# Mutating a helical minibinder against a PWI domain-containing protein

The target was a PWI domain-containing protein from Pezizomycotina.

Target sequence: MPDVDVCHPLSPANPPPLPQNPYAPNGAPASTLTLHYLQQKVLRSIKGPPEYAKKVDMQKVNLEVMKQWISTRIVEILGTEDDVVIDYAFSLLEQRMPDPKYIQYQLTGFLEKDTPAFCKQLWSLLLSAQDSKTGVPQELLEAKKEELRLEKVRRHSHPTKPYNL

Starting binder sequence: DEEEDEEVEELEDEIIADLLQIINFAILIIRLLRAIRKAEKKGGGEEGKRELRRYRKKLRRLMRYFNKRLAKLEELIEEAEKRRR

Co-folded model of the target and the binder:
């Protein structure tokens, strides 16, 4: 039998909170809990496009192809190859089930007003990639095929390369 | 009036979001400073010197992003203070 009132606050339906700050031992929310609350509030305020409602499993996505697109697009937005921003964007996708609102929130400090459009396009490509057999977004695959078709027609180039790309 | 109160609340929410971004940049700066310290202890000749120059260039860029966001926060705080009068 549980004693009096103490056992019921710890019932299975309500797991105890994790302590985050030793400087606030008696339940005043530690700075980590307050920070988490504010982050969640900001994330909920991001409405996002309809594409964000669909989940992406990064195990189904060719991340190297996506990294090439990300690098190119960020250079187009910023006008320079800023490897701080590019590497940070890569790191946000290095998890199995990324959160598109979190990605948008984290990139806003770098890409500012261009962030919503970048993230919408990124998520659309990720969704296309995971539905592809190759893990490559269909849009990028079609663009590559058309590039190769035009190059073959125009240049009569040698298809043999030292290694396949 | 009620419309002014909503505008102040929206501005305060923008300040909070901006402050959270500044904290994120500070964390990234700290991680990079730790990487620089590790690379300095490791040495590594010419390759090590190139790695350190690359890290220091990244640090300068990250500091510029941090400072830009801080300047935006100051503008938002000044605007919020004007509206409270």
């Amino acid at each position: 039998m549980p004693d009096v009132d103490v056992c019921h606050p710890l019932s299975p339906a309500n797991p105890p909170p994790l302590p985050q700050n030793p400087y606030a031992p008696n339940g005043a929310p530690a700075s980590t809990l307050t920070l988490h609350y504010l982050q969640q509030k900001v994330l909920r305020s991001i409405k996002g496009p309809p594409e964000y409602a669909k989940k992406v499993d990064m195990q189904k996505v060719n991340l190297e192809v996506m990294k090439q697109w990300i690098s190119t697009r960020i250079v187009e937005i910023l006008g320079t190859e800023d490897d701080v921003v590019i590497d940070y964007a890569f790191s946000l996708l290095e998890q199995r089930m990324p959160d598109p609102k979190y990605i948008q929130y984290q990139l806003t400090g770098f890409l500012e007003k261009d962030t919503p459009a970048f993230c919408k396009q990124l998520w659309s490509l990720l969704l296309s990639a995971q539905d592809s057999k190759t893990g490559v977004p269909q849009e990028l695959l079609e663009a590559k095929k058309e590039e190769l078709r035009l190059e073959k027609v125009r240049r009569h180039s040698h298809p043999t390369k030292p290694y396949n790309l | 009036d009620e419309e002014e109160d909503e505008e102040v609340e929206e501005l305060e929410d923008e300040i909070i979001a901006d402050l959270l971004q500044i904290i994120n940049f500070a964390i990234l700066i700290i991680r990079l400073l730790r990487a620089i310290r590790k690379a300095e202890k490791k040495g590594g000749g010419e390759e090590g010197k190139r790695e350190l120059r690359r890290y220091r260039k990244k640090l300068r860029r990250l500091m510029r992003y941090f400072n830009k966001r801080l300047a935006k926060l100051e503008e938002l705080i000044e605007e919020a203070e004007k509206r409270r009068r």

All structures and mutation effects described here were computed, not measured in the laboratory.

## 1. Candidate D5R

D5R left predicted binding essentially unchanged, and the starting design remained the incumbent. This position, early in the binder's first helix, had no steady contact with the target as either aspartate or arginine, which probably explains why reversing its charge mattered so little.

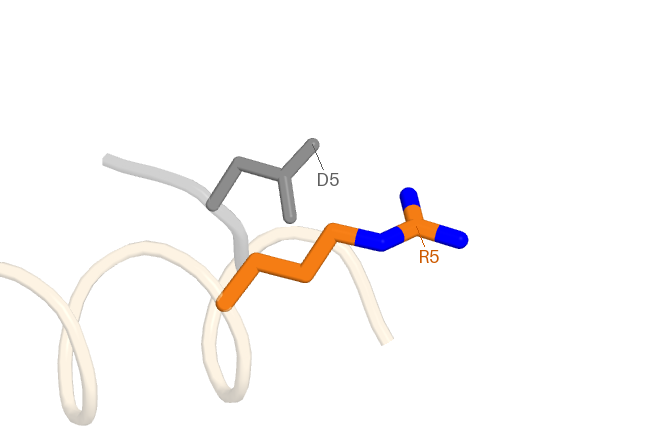
D5R is shown with the old side chain in gray and the new one in orange, while target residues, blue in these close-ups, are too distant to be drawn. The close-ups each come from a single predicted structure, whose polar contacts are dashed; the discussion ignores those that don't recur across predictions.

## 2. Candidate L28A/K58R/Y65A

L28A/K58R/Y65A was predicted to diminish binding severely and was discarded. No reliable bound structure emerged. In the incumbent, L28 had rested against target Y88, while K58 had touched target D83 and V84 and formed a salt bridge with D87. Binder Y65 had hydrogen-bonded to target D82 and packed against D82, V85 and F110. Arginine preserves lysine's charge, so the bulk lost to the alanines was the likelier cause, although the mutations were not separated.

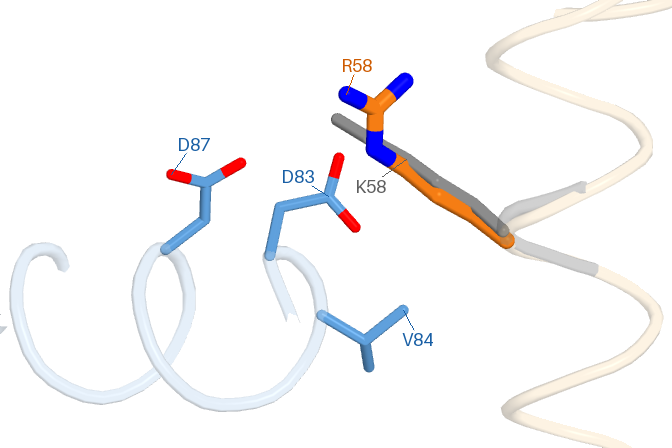
K58R is shown near target D83, V84 and D87, with the variant laid onto the earlier pose.

## 3. Candidate A17L/E40K/K58M

With A17L/E40K/K58M, computed binding went up, and all three mutations were carried forward. In the first helix, A17 had touched target V42, whereas the longer leucine reached target Y105. In the second helix, M58 gave up lysine's salt bridge with target D87 and settled against the nonpolar L10 and V84, while binder R54 took over the pairing with D87. Binder Q21 also gained a hydrogen bond to the backbone of target G109. Position 40 had no steady contact before or after. Better hydrophobic packing was a plausible explanation, but no single mutation could be credited.

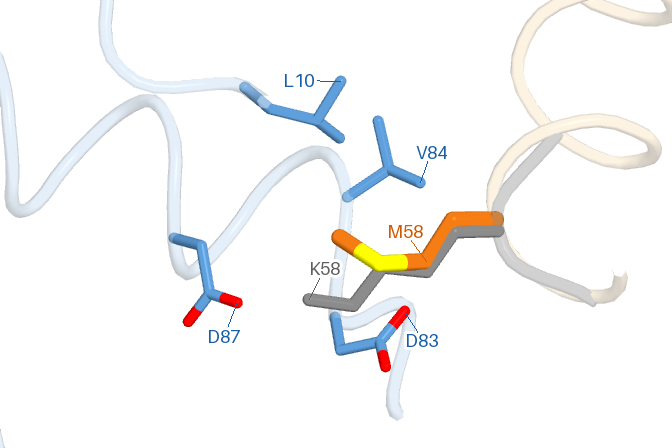
K58M is shown near target L10, D83, V84 and D87, with the old binder laid onto the new pose.

## 4. Candidate Q21D/Y65W/R69K

Predicted affinity fell sharply with Q21D/Y65W/R69K, so the incumbent stayed. Binder D21 still touched target G109 but lacked glutamine's hydrogen bonds to the Y105 and G109 backbone. W65 kept the hydrogen bond to target D82 and reached L78, and K69 preserved the salt bridge with target E112. The binder as a whole shifted, however, and its L20, L28 and L32 lost contact with target V42, L10 and P9, respectively. The bulky tryptophan or the new negative charge may have displaced it.

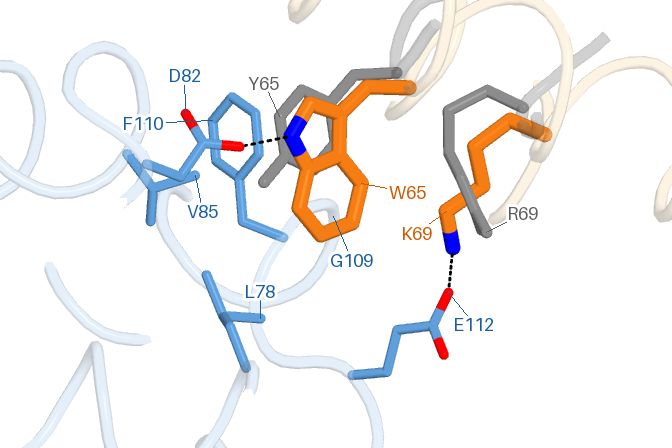
Y65W and R69K are shown with target L78, D82, V85, G109, F110 and E112.

## 5. Candidate Q21N

Q21N was predicted to boost binding, and this candidate became the incumbent. Asparagine, one carbon shorter than glutamine, still lay against target G109 but no longer hydrogen-bonded to the backbone there or at Y105. Elsewhere, binder I16 gained contact with target K41, while binder R61 lost a salt bridge with target D82 and binder L62 lost its packing on V84. These contacts did not readily explain the gain, but they suggested that the hydrogen bonds from position 21 were dispensable.

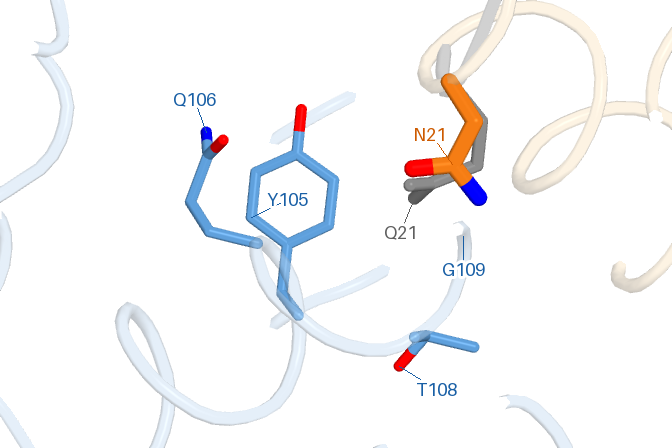
Q21N is shown beside target Y105, Q106, T108 and G109.

## 6. Candidate N21Y/F25N/Y65F

The modelled interaction got far weaker with N21Y/F25N/Y65F, which yielded no dependable pose and was dropped. All three binder positions had faced the target's G109 and F110 region. N21Y introduced a large ring beside G109, F25N replaced a hydrophobic contact on F110 with a small polar group, and Y65F removed the hydroxyl available to target D82. Any of these could have contributed.

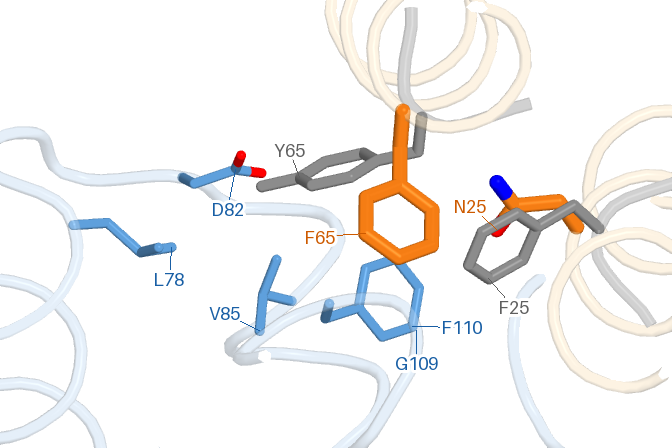
Y65F and F25N are shown near target L78, D82, V85, G109 and F110, with the variant laid onto the earlier pose.

## 7. Candidate I16E/K38D/K57R

I16E/K38D/K57R made no clear difference to computed binding and was not kept. Binder I16 had packed against target L38 and K41. Glutamate retained the L38 contact and formed a salt bridge with K41. Binder position 38 remained without a steady partner, whereas R57 made a new salt bridge with target D83, as did binder R61. Binder L20 lost contact with target L35, so gains and losses may have cancelled.

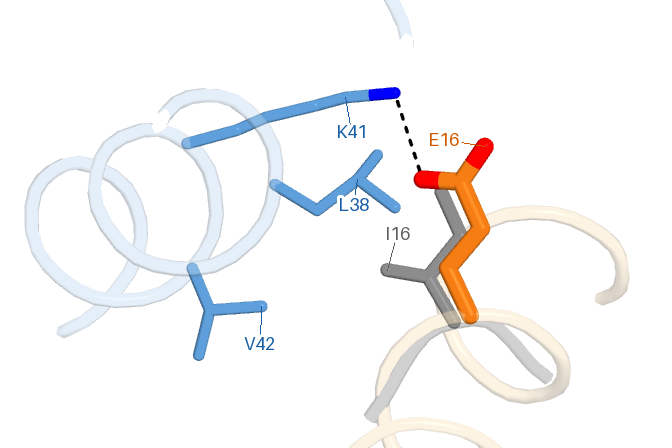
I16E is shown with target L38, K41 and V42.

## 8. Candidate F25I/K57R/R69N

Predicted affinity held steady with F25I/K57R/R69N, leaving the incumbent in place. Isoleucine at binder position 25 kept the contact with target F110 but not G109, and R57 again paired with target D83. N69 exchanged arginine's salt bridge with target E112 for packing and a backbone hydrogen bond at G109. The bridge from position 69 thus appeared replaceable, at least in this combination.

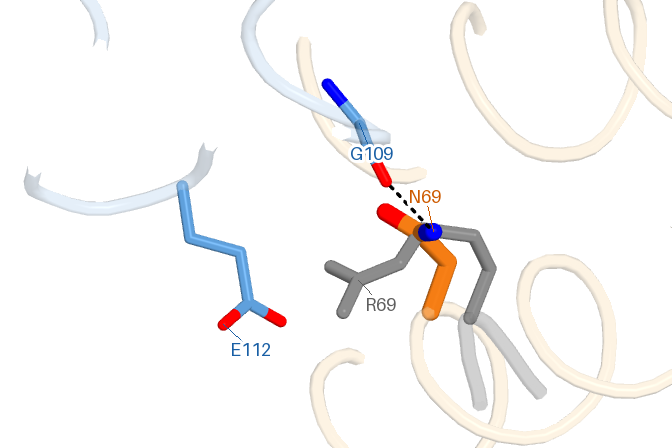
R69N is shown with target G109 and E112.

## 9. Candidate I16E

With I16E alone, computed binding went down, and the mutation was rejected. Glutamate again formed a salt bridge with target K41, but this time it did not pack against target L38. Binder D13 also lost its own bridge to K41, and binder L20 lost contact with target L35. The new charge pair seemed merely to replace an existing one at the expense of hydrophobic contact. In candidate 7, the retained L38 contact or the accompanying mutations may have offset that cost.

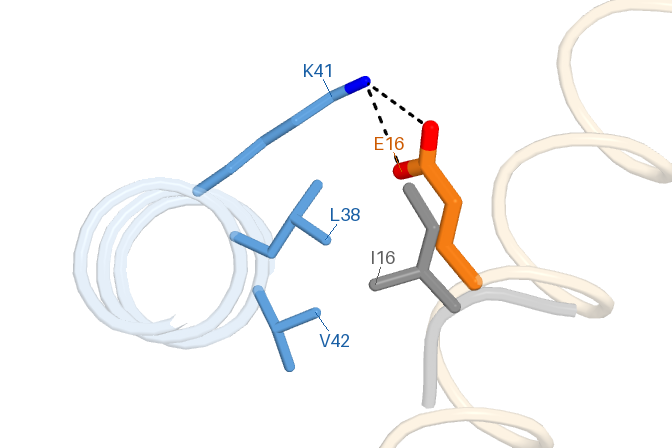
The lone I16E mutation is shown beside target L38, K41 and V42.

## 10. Candidate A80L

A80L had no appreciable effect on the modelled interaction and was not adopted. Near the end of the binder's second helix, neither alanine nor leucine touched the target steadily, so the added hydrophobic surface presumably had nothing to pack against.

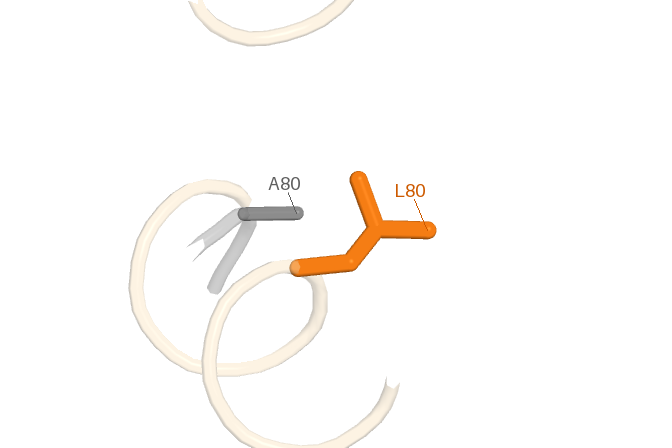
A80L is shown with no target residue near enough to be drawn.

## 11. Candidate K38L/R54W/L62Q

K38L/R54W/L62Q sent predicted affinity steeply down, with no credible complex, and the incumbent stood. Binder K38 had lacked a steady target contact, but R54 had formed salt bridges with target D83 and D87, which tryptophan cannot do. Binder L62 had only grazed target L10, V84 and F110, yet glutamine would put a polar group among those nonpolar side chains. Either of the last two mutations could plausibly have caused the loss.

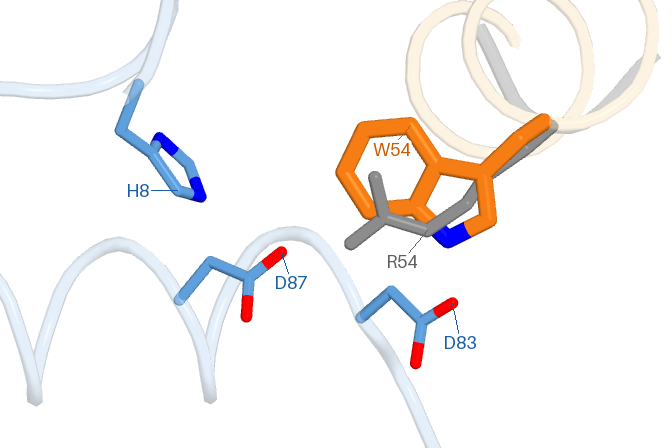
R54W is shown near target H8, D83 and D87, with the variant laid onto the earlier pose.

## 12. Candidate F25I

F25I on its own left computed binding about level, so phenylalanine was retained. As in candidate 8, isoleucine packed against target F110 and gave up G109. Elsewhere, binder I16 and L62 gained contacts with target V42 and V84, respectively, while binder L20 lost target L35. Position 25 apparently did not need an aromatic ring, since a branched hydrophobic side chain served about as well.

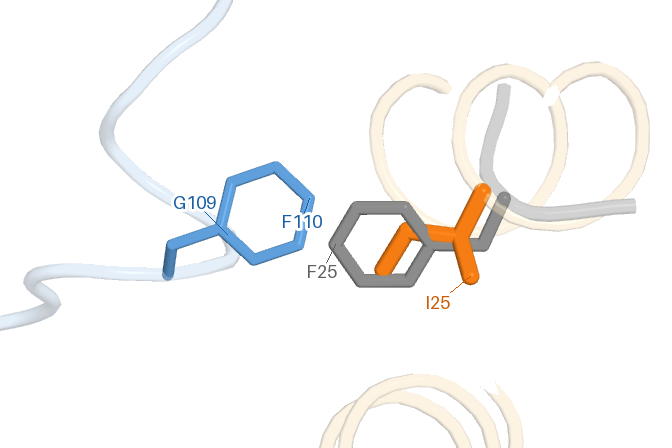
F25I is shown with target G109 and F110.

## 13. Candidate R31N/Y65I/R69T

R31N/Y65I/R69T was predicted to diminish binding greatly and was set aside, as the binder could not be placed with confidence. Binder R31 had hydrogen-bonded to the backbone of target S11, which a shorter asparagine might not reach. Isoleucine at 65 could not supply tyrosine's hydrogen bond to target D82, nor threonine at 69 a salt bridge to target E112. Because candidate 8 had tolerated losing that bridge, suspicion fell more on the other mutations.

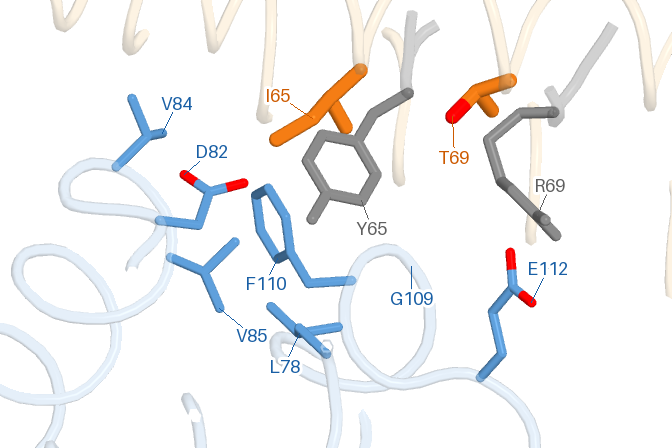
Y65I and R69T are shown with target L78, D82, V84, V85, G109, F110 and E112.

## 14. Candidate I23P/A35R/R61Q

Computed binding dropped drastically with I23P/A35R/R61Q, which gave no trustworthy pose and was not carried forward. Binder I23 had only brushed target L35, but a proline there could disrupt the first helix, which held much of the interface. Binder A35 had sat against target P9, where arginine might be too large. Binder R61 had packed on target D82 and V84 and hydrogen-bonded to the E81 backbone, and glutamine removed its positive charge beside this acidic stretch. The individual effects could not be distinguished.

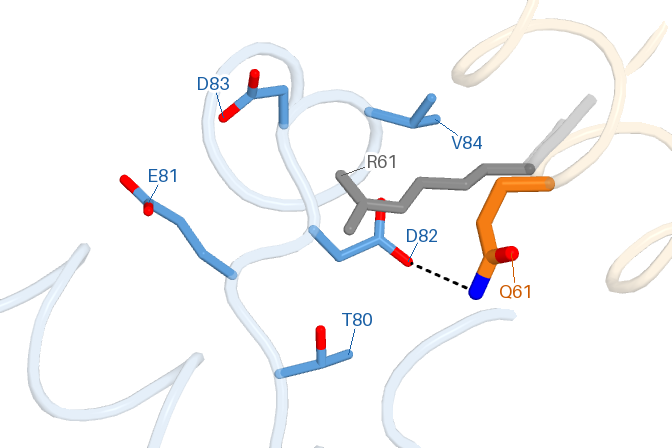
R61Q is shown with target T80, E81, D82, D83 and V84.

## 15. Candidate M58K

Restoring lysine with M58K left predicted affinity much the same, and the incumbent kept its methionine. Lysine packed against the same target residues, L10 and V84, presumably through its hydrocarbon stem, and did not recover its original salt bridge with D87. Binder R61 meanwhile formed salt bridges with target D82 and D83. Methionine therefore seemed unnecessary in this background, which pointed indirectly to A17L as the useful part of candidate 3.

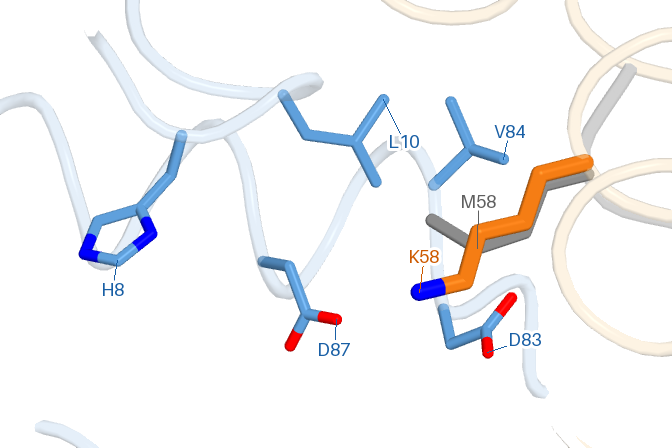
M58K is shown with target H8, L10, D83, V84 and D87.

## 16. Candidate N21H

N21H neither strengthened nor weakened the modelled interaction appreciably, so asparagine stayed. Histidine restored hydrogen bonds to the backbone of target Y105 and G109 and packed against Y105, Q106 and G109. However, binder I16 lost contact with target K41, and binder L20 with target L35 and Q39. The richer local contacts may have been offset by looser packing along the same helix.

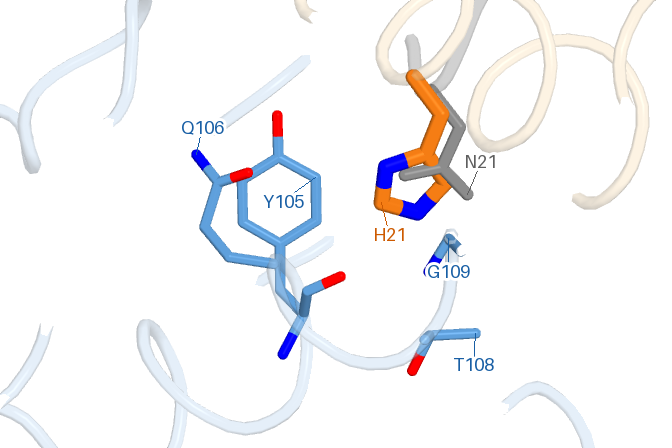
N21H is shown beside target Y105, Q106, T108 and G109.

## What this target wants from a binder

The best design was candidate 5, carrying A17L/Q21N/E40K/K58M. Its interface was modelled with confidence, and its predicted binding was far stronger than that of the starting design.

Final binder sequence: DEEEDEEVEELEDEIILDLLNIINFAILIIRLLRAIRKAKKKGGGEEGKRELRRYRKMLRRLMRYFNKRLAKLEELIEEAEKRRR

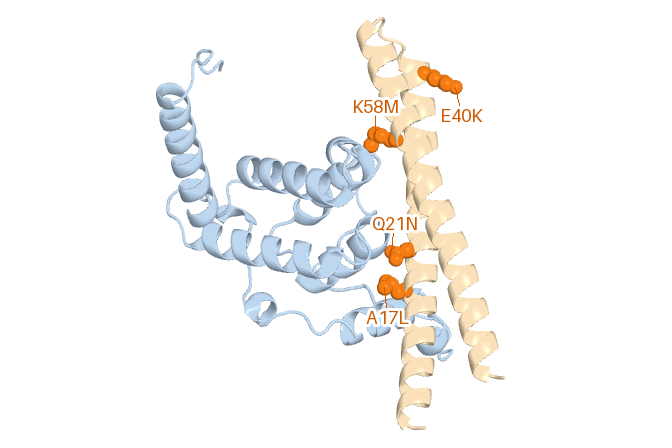
The final complex is shown with the target in pale blue, the binder in pale orange and the side chains that differ from the start as orange spheres.

On the binder's first helix, the predictions favored hydrophobic side chains at 16, 17 and 20 against the target surface formed by L35, L38, V42 and Y105. Position 21, facing target G109, did best with asparagine or histidine, and position 25 accepted phenylalanine or isoleucine against target F110. Binder L28 covered target L10 and Y88. Polar contacts came from binder D13 with target K41, N24 with target Y88 and Q106, and R31 with the target S11 backbone.

On the second helix, the favored design placed R54 and R61 beside the target's acidic stretch from E81 to D87, with K68 and R69 near target E112. Position 58 accepted methionine or lysine over target L10 and V84. Binder Y65 combined a hydrogen bond to target D82 with packing on V85 and F110. Every candidate that replaced it fared far worse, although each also carried other mutations.

The predictions argued against trading hydrophobic contact for a salt bridge at position 16, and showed no benefit from mutating the noncontacting positions 5 and 80. With less certainty, since these changes came only in combinations, they also disfavored proline within the first helix, bulk at 35, polar residues at 25 or 62, a small residue at 28, aspartate or tyrosine at 21, and loss of the arginines at 31, 54 and 61.